# Designing a minibinder for a Chryseobacterium HTH domain protein

The target is an HTH araC/xylS-type domain-containing protein from an unclassified Chryseobacterium.

Target sequence: MSKEIGTDYQLIAAIQKHILQHKGTVSSKDLENFSGYSERHLERKFEDYLGISPKKYTNIIRLHYFLSLMNQGISKENLTTLSYRAGYSDQSHLIREFKKNIGLTPKQYVKTENKMAVNFIEL

Starting binder sequence: MREEIKKAVEEIKKLIKEGKAEEAKKLFVETLKKYPNLSKEEAEELLFLNASIVGKFEKEGKTLEALRFLRIVYKIMPHFGKGFEPLD

Computed backbone of the complex, before any changes:
């Protein structure tokens, strides 16, 4: 059933758009239900065509969403509230993911004033 | 798809295959700046390439570069309709 390149392209594009539309707040089960394909199938196709798993892509999108919320509301909300809004289970979960992917805690990131991901307004 | 964009897409694909993620990123950005009014087909191709370049940066451990480049996807997303508007 469908090893055609056009079908794989359409599947990957649909999954990408779904993840983006939900700001990375989707689970593997959500992607299975959305696409009708197993997690293993989706993982294989994403790796083959994009060189990154759906999970890793989703995590990067969610992290970007968190950064945008932090930049907008850092003076009005604490990290616990922002963590929940970005779809993390709690502040500790956010900190682990942020450090694993960025190499810094959110606090360290703000201290370095590195705002590239959320302050890129012009190309 | 417009021939000018097709040509740029093929060059970006070549740079990605050669492991030249920074050059691919630069050409991608230039292409998007030069042709801001994308058809749906053109937007889908660029979305695919954006994710490929993000994947390259992520595999190299350059997550900050991946995040920086990912933001550009918000210039592509409006061509897909409601629910894809850029974050402010």
């Amino acid at each position: 059933m469908s090893k055609e390149i056009g079908t794989d392209y359409q599947l990957i594009a649909a999954i990408q758009k779904h993840i983006l539309q939900h700001k990375g707040t989707v689970s593997s089960k959500d992607l299975e239900n959305f696409s009708g394909y197993s997690e293993r199938h989706l993982e294989r196709k994403f790796e083959d065509y994009l060189g990154i798993s759906p999970k890793k892509y989703t995590n990067i999108i969610r992290l970007h969403y968190f950064l945008s919320l932090m930049n907008q509301g850092i003076s009005k909300e604490n990290l616990t509230t922002l963590s929940y809004r970005a779809g993390y289970s709690d502040q500790s979960h956010l900190i682990r993911e942020f450090k694993k992917n960025i190499g810094l805690t959110p606090k360290q990131y703000v201290k370095t004033e590195n705002k590239m991901a959320v302050n890129f307004i012009e190309l | 798809m417009r021939e000018e964009i097709k040509k740029a897409v093929e060059e970006i694909k070549k740079l990605i295959k050669e492991g030249k993620a920074e050059e691919a990123k630069k050409l991608f950005v230039e292409t998007l700046k030069k042709y801001p009014n994308l058809s749906k087909e053109e937007a889908e191709e660029l979305l695919f390439l954006n994710a490929s370049i993000v994947g390259k940066f992520e595999k190299e451990g350059k997550t900050l570069e991946a995040l920086r480049f990912l933001r550009i996807v918000y210039k592509i997303m409006p061509h897909f309709g409601k629910g894809f508007e850029p974050l402010d």

Every structure and outcome here comes from computation, and none from a laboratory measurement.

## Helix 4 and the tail beyond it

Is R68E/R71F worth pursuing? Not for binding, which is predicted to be about unchanged, so the starting design stays. The binder's E68 keeps arginine's contact with target M116 and adds F120, while F71 trades target F120 for H64, A117 and I121. Together, the two arginines appear replaceable.

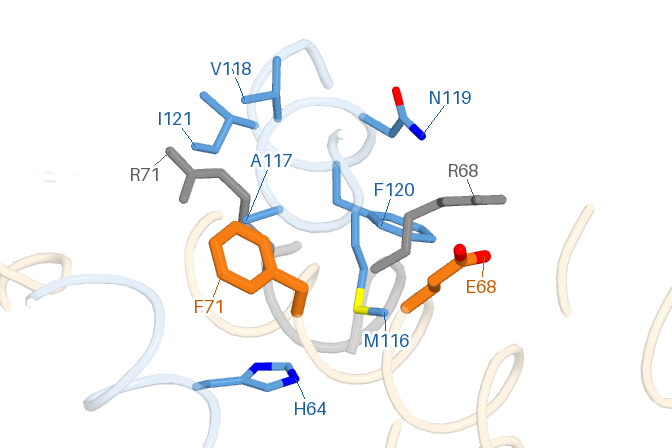
R68E/R71F near target H64, M116, A117, F120 and I121, with old side chains in gray, new ones in orange and target residues in blue. Dashes in these pictures mark polar contacts in a single prediction; the description keeps to bonds found in a majority of the models.

What does F84E do to affinity? Predicted affinity falls, and the substitution is dropped. The phenylalanine in the binder's tail rests against target K17 and Q21, whereas glutamate only grazes K23. Binder L87 also loses target K23 and Y65. The ring probably helps hold the tail down by covering the hydrocarbon stretches of those polar side chains.

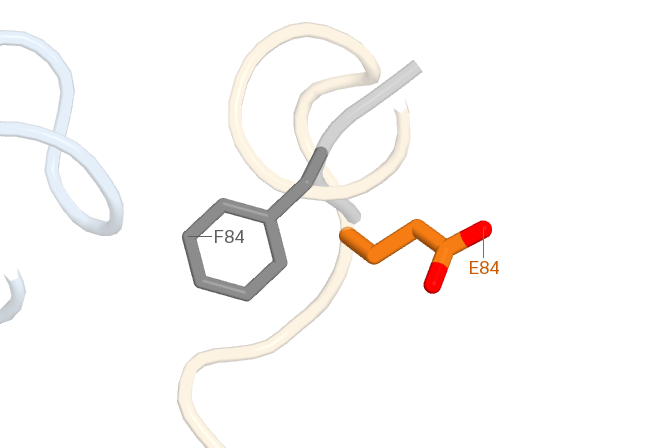
F84E, with the old binder overlaid on the new pose and no target residue near enough to draw.

## Helix 3 and the surface around target Y9 and Q16

Would S52D impair recognition of the target? Yes, severely, according to the prediction, so serine stays. It sits at the edge of contact with target Y49 and L50, and the aspartate variant cannot be placed with confidence. A larger, charged group may be hard to accommodate beside these hydrophobic residues.

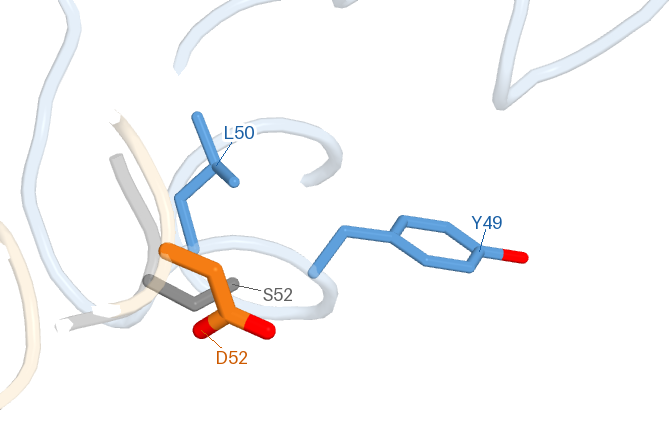
S52D beside target Y49 and L50.

Does F48I merit keeping? Yes, it is predicted to bind better and becomes the best design so far. Phenylalanine lies against target Y9, I12, Y49 and L50, while isoleucine touches Y9 and A13. Nearby, binder E44 gains packing on target K17, and binder E45 on target Y9. The smaller side chain may let the helix settle more comfortably, despite reaching less of the target.

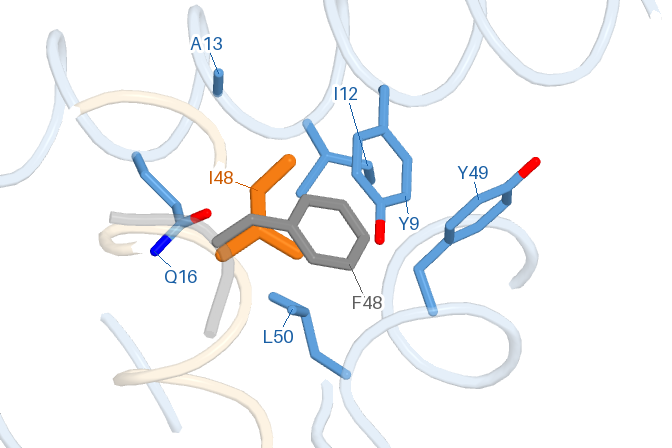
F48I among target Y9, I12, A13, Q16, Y49 and L50.

How does K40N/L47V affect affinity? Computed affinity drops sharply, and neither substitution is kept. Binder position 40 gives up a faint contact with target K17. V47 retains the backbone hydrogen bond to target Q16 but loses leucine's packing against it. Valine may be too short, although the paired change leaves the cause uncertain.

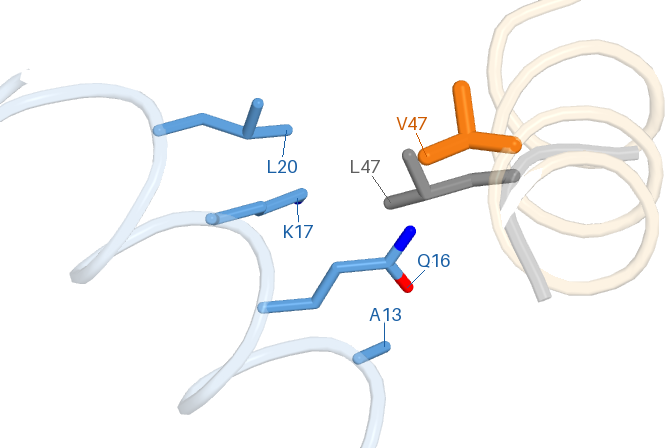
L47V facing target A13, Q16, K17 and L20.

## The binder's periphery and helix 4

Does E10A/L87I harm recognition? No, predicted recognition holds steady, and the F48I design remains the best so far. Binder position 10 has no lasting contact with the target in either form. I87 preserves leucine's packing on target K23, Y65 and S68 and adds a backbone hydrogen bond to Q72, with no evident benefit.

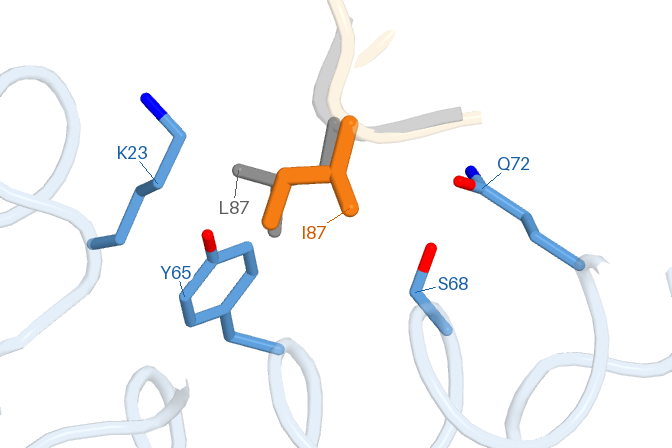
L87I beside target K23, Y65, S68 and Q72.

Is L67K/G83A a useful variant? No, it is expected to bind worse and is set aside. Binder L67 packs against target L63, H64 and I102, with a backbone hydrogen bond to H64. Lysine keeps only I102, and the binder adopts a different pose. A83 also loses glycine's light touch on target Q21. Putting a charge on a largely hydrophobic patch is a plausible cause, but the tail change could contribute.

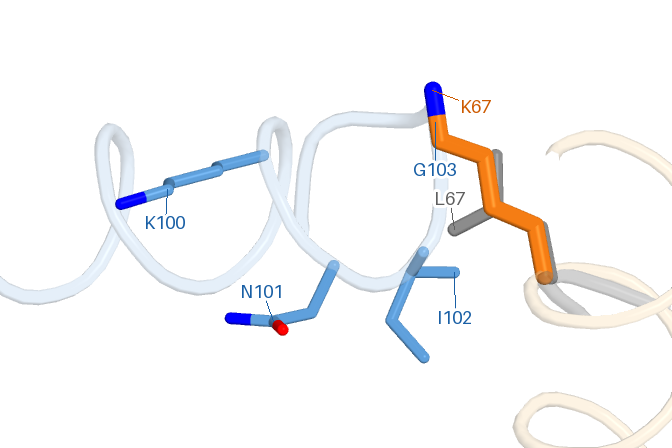
L67K near target K100, N101, I102 and G103, with the old binder overlaid on the new pose.

## Helix 3 and binder position 71

What is the effect of L47I on affinity? The prediction is a steep decrease, so leucine stays. It packs against target Q16 and hydrogen-bonds to it through the backbone, whereas the isoleucine variant has no reliable pose. Isoleucine, like the valine tried earlier, branches next to the backbone. That suggests shape matters here, and hydrophobicity alone is insufficient.

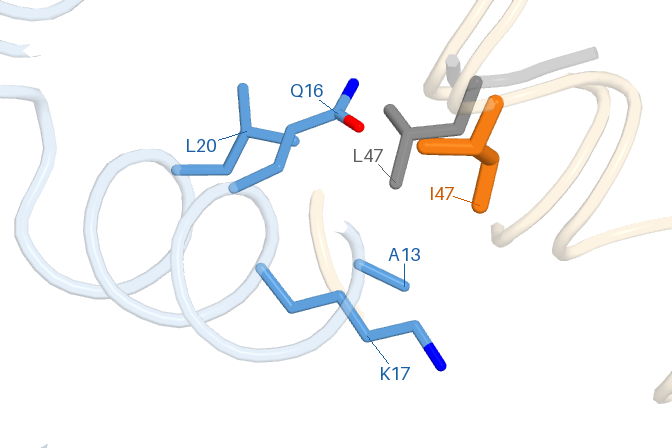
L47I facing target A13, Q16, K17 and L20.

Would E44F/I48Y disrupt recognition? Yes, predicted recognition suffers badly, and the pair is discarded. Binder E44 forms a salt bridge with target K17, and binder I48 sits on target Y9 and A13. With both replaced, no trustworthy pose emerges. Removing the charge pair or crowding the surface with rings could each be responsible.

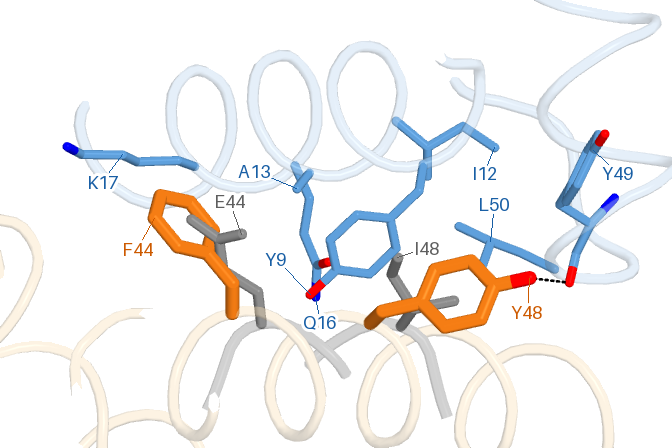
E44F/I48Y near target Y9, I12, A13, Q16, K17, Y49 and L50.

Is E45A/R71D worth carrying forward? Yes, modelled binding improves, making this the best design so far. At binder position 45, packing on target Y9 gives way to a backbone hydrogen bond with it. At 71, arginine's packing on target H64 dwindles to a glancing contact from aspartate. These contacts do not clearly explain the gain, and neither substitution can be credited alone.

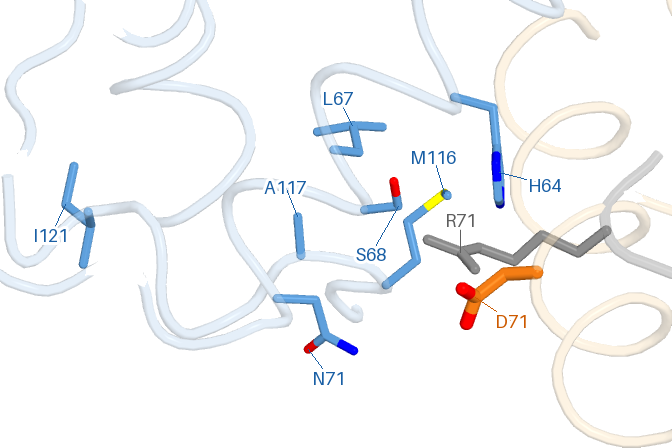
R71D near target H64, L67, S68, N71, M116, A117 and I121.

What happens to affinity with T63V/D71I? It is predicted to fall a long way, so both are left behind. Binder V63 still packs on target N101, and I71 gains packing on target H64 and F120. However, the pose shifts, and binder E58 loses its salt bridge to target K56. Both substitutions remove polar groups, which may help position helix 4.

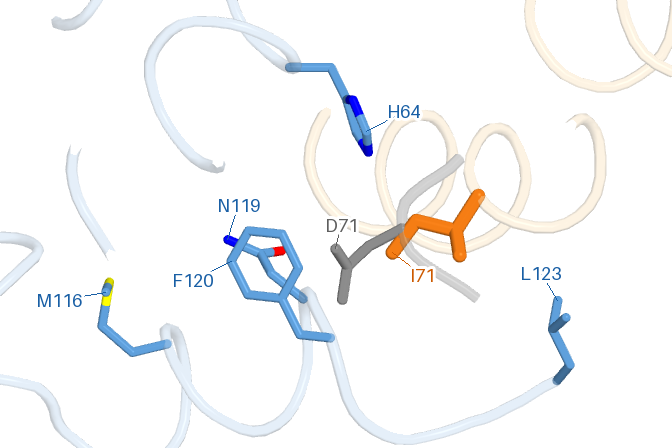
D71I near target H64, M116, N119, F120 and L123.

Does A51Y/F80L weaken recognition? Yes, heavily in the prediction, and the best design so far stands. Tyrosine keeps alanine's contacts with target L50 and Y57 and extends to Q16 and L20, while binder position 80 swaps a brush with target L20 for packing on K17. Yet binder L47 loses its hydrogen bond to target Q16, and binder E44 its packing on K17. The bulky tyrosine may be displacing helix 3, though it is not tested alone.

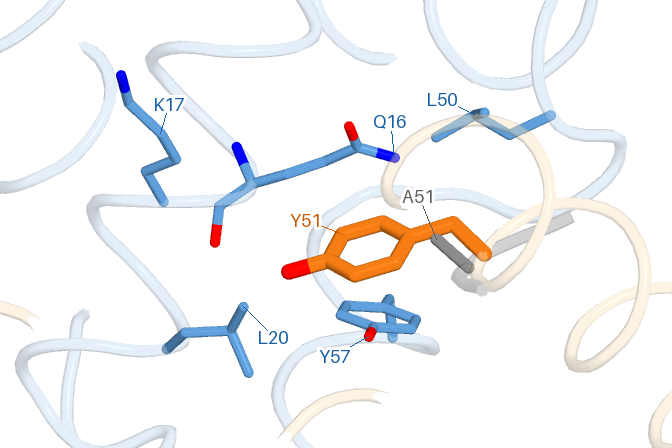
A51Y among target Q16, K17, L20, L50 and Y57.

Is there anything to gain from I48T? Not in predicted binding, which is about the same, so isoleucine stays. Threonine keeps target Y9 and A13 and adds L50. Both side chains are compact and branch near the backbone, so size and shape seem to count for more here than being wholly nonpolar.

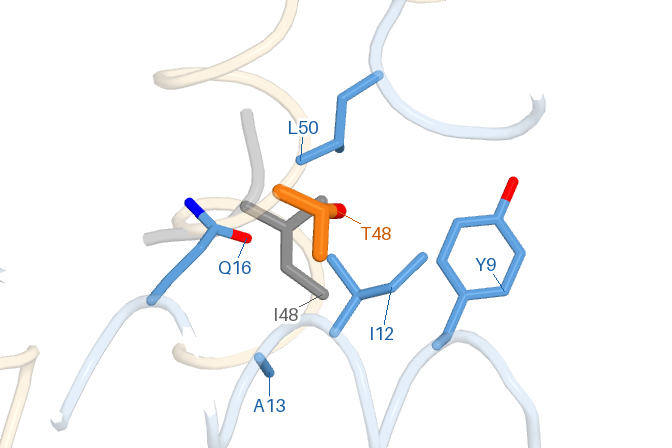
I48T among target Y9, I12, A13, Q16 and L50.

## Helix 4 and its neighbours

How does R68K/L70F change affinity? There is no discernible predicted effect, and the pair is not adopted. Binder K68 skims target F120 and I121, where arginine has no stable contact. F70 spreads from target H64 onto L20, Y57, I60 and I61, but binder L47 loses target K17 and L20. The gains and losses may cancel.

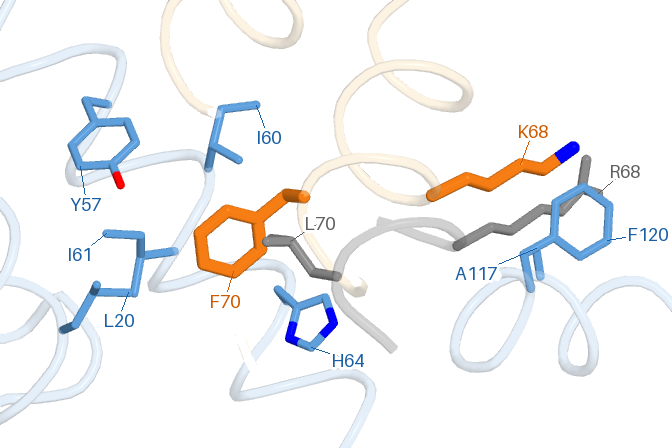
R68K/L70F near target L20, Y57, I60, I61, H64, A117 and F120.

Would N50I/L64V compromise recognition? No, it is expected to stay level, leaving the best design so far in place. Binder I50 just reaches target Q16, where asparagine makes no steady contact, and V64 grazes target I102 and Y109 as leucine does. Such marginal contacts probably contribute little.

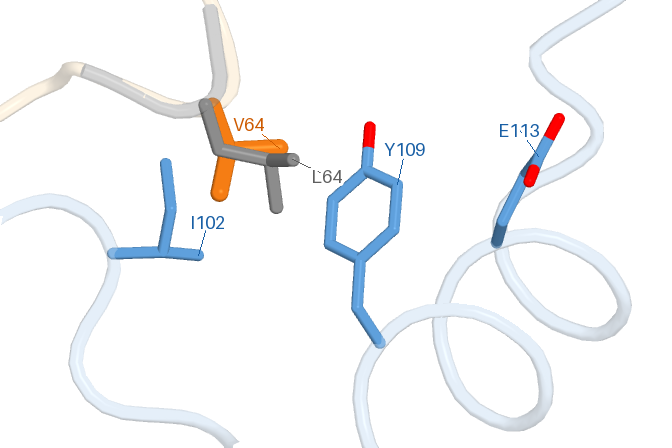
L64V near target I102, Y109 and E113.

Is R68A/G81A worth pursuing? Yes, it is predicted to bind better and becomes the best design so far. Binder A68 packs on target F120, where arginine has no lasting contact, while A81 gives up glycine's slight touch on target L20. Elsewhere, binder I48 gains target L50 and binder V54 gains target Y57. A short side chain at 68 may allow a closer approach, or alanine at 81 may stiffen the tail; the pair cannot separate these ideas.

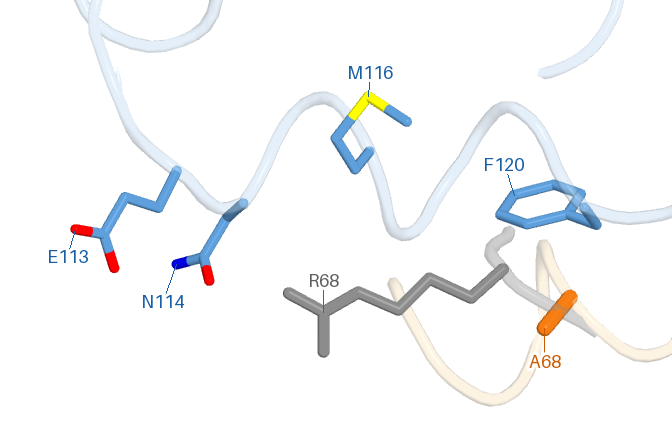
R68A near target E113, N114, M116 and F120.

## What this target wants from a binder

The best design overall carries E45A/F48I/R68A/R71D/G81A. It is predicted to bind far better than the start, with a confidently modelled interface.

Final binder sequence: MREEIKKAVEEIKKLIKEGKAEEAKKLFVETLKKYPNLSKEEAEALLILNASIVGKFEKEGKTLEALAFLDIVYKIMPHFAKGFEPLD

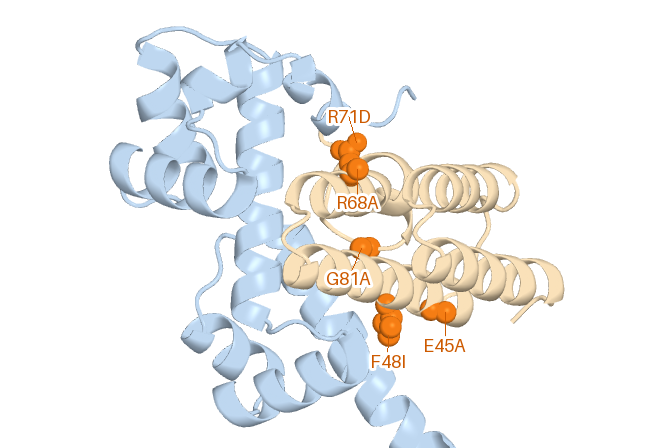
The final complex, with the target in pale blue, the binder in pale orange and side chains that differ from the start as orange spheres.

On binder helix 3, the predictions favor a close fit of modestly sized side chains. Position 47 prefers leucine beside target Q16 and K17. Position 48 suits isoleucine or threonine against target Y9 and L50, and small residues at 51 and 52 sit on target L50. Binder K59 adds a salt bridge to target E47.

On helix 4, the favored design combines hydrophobic packing with a few polar links. Binder L67, L70 and Y74 surround target H64, with the latter two also covering I61. Binder A68 meets target F120, while binder T63 hydrogen-bonds to the backbone of target N101. In the final model, binder D71 hydrogen-bonds to target H64 and the backbone of I121. In the tail, phenylalanine is favored over glutamate at 84.

The clearest things to avoid, by these predictions, are isoleucine at binder position 47 and aspartate at 52. Paired substitutions also counsel caution with valine at 47, lysine at 67, added rings at 44, 48 or 51, and making both 63 and 71 nonpolar. Touching more of the target does not in itself improve predicted binding.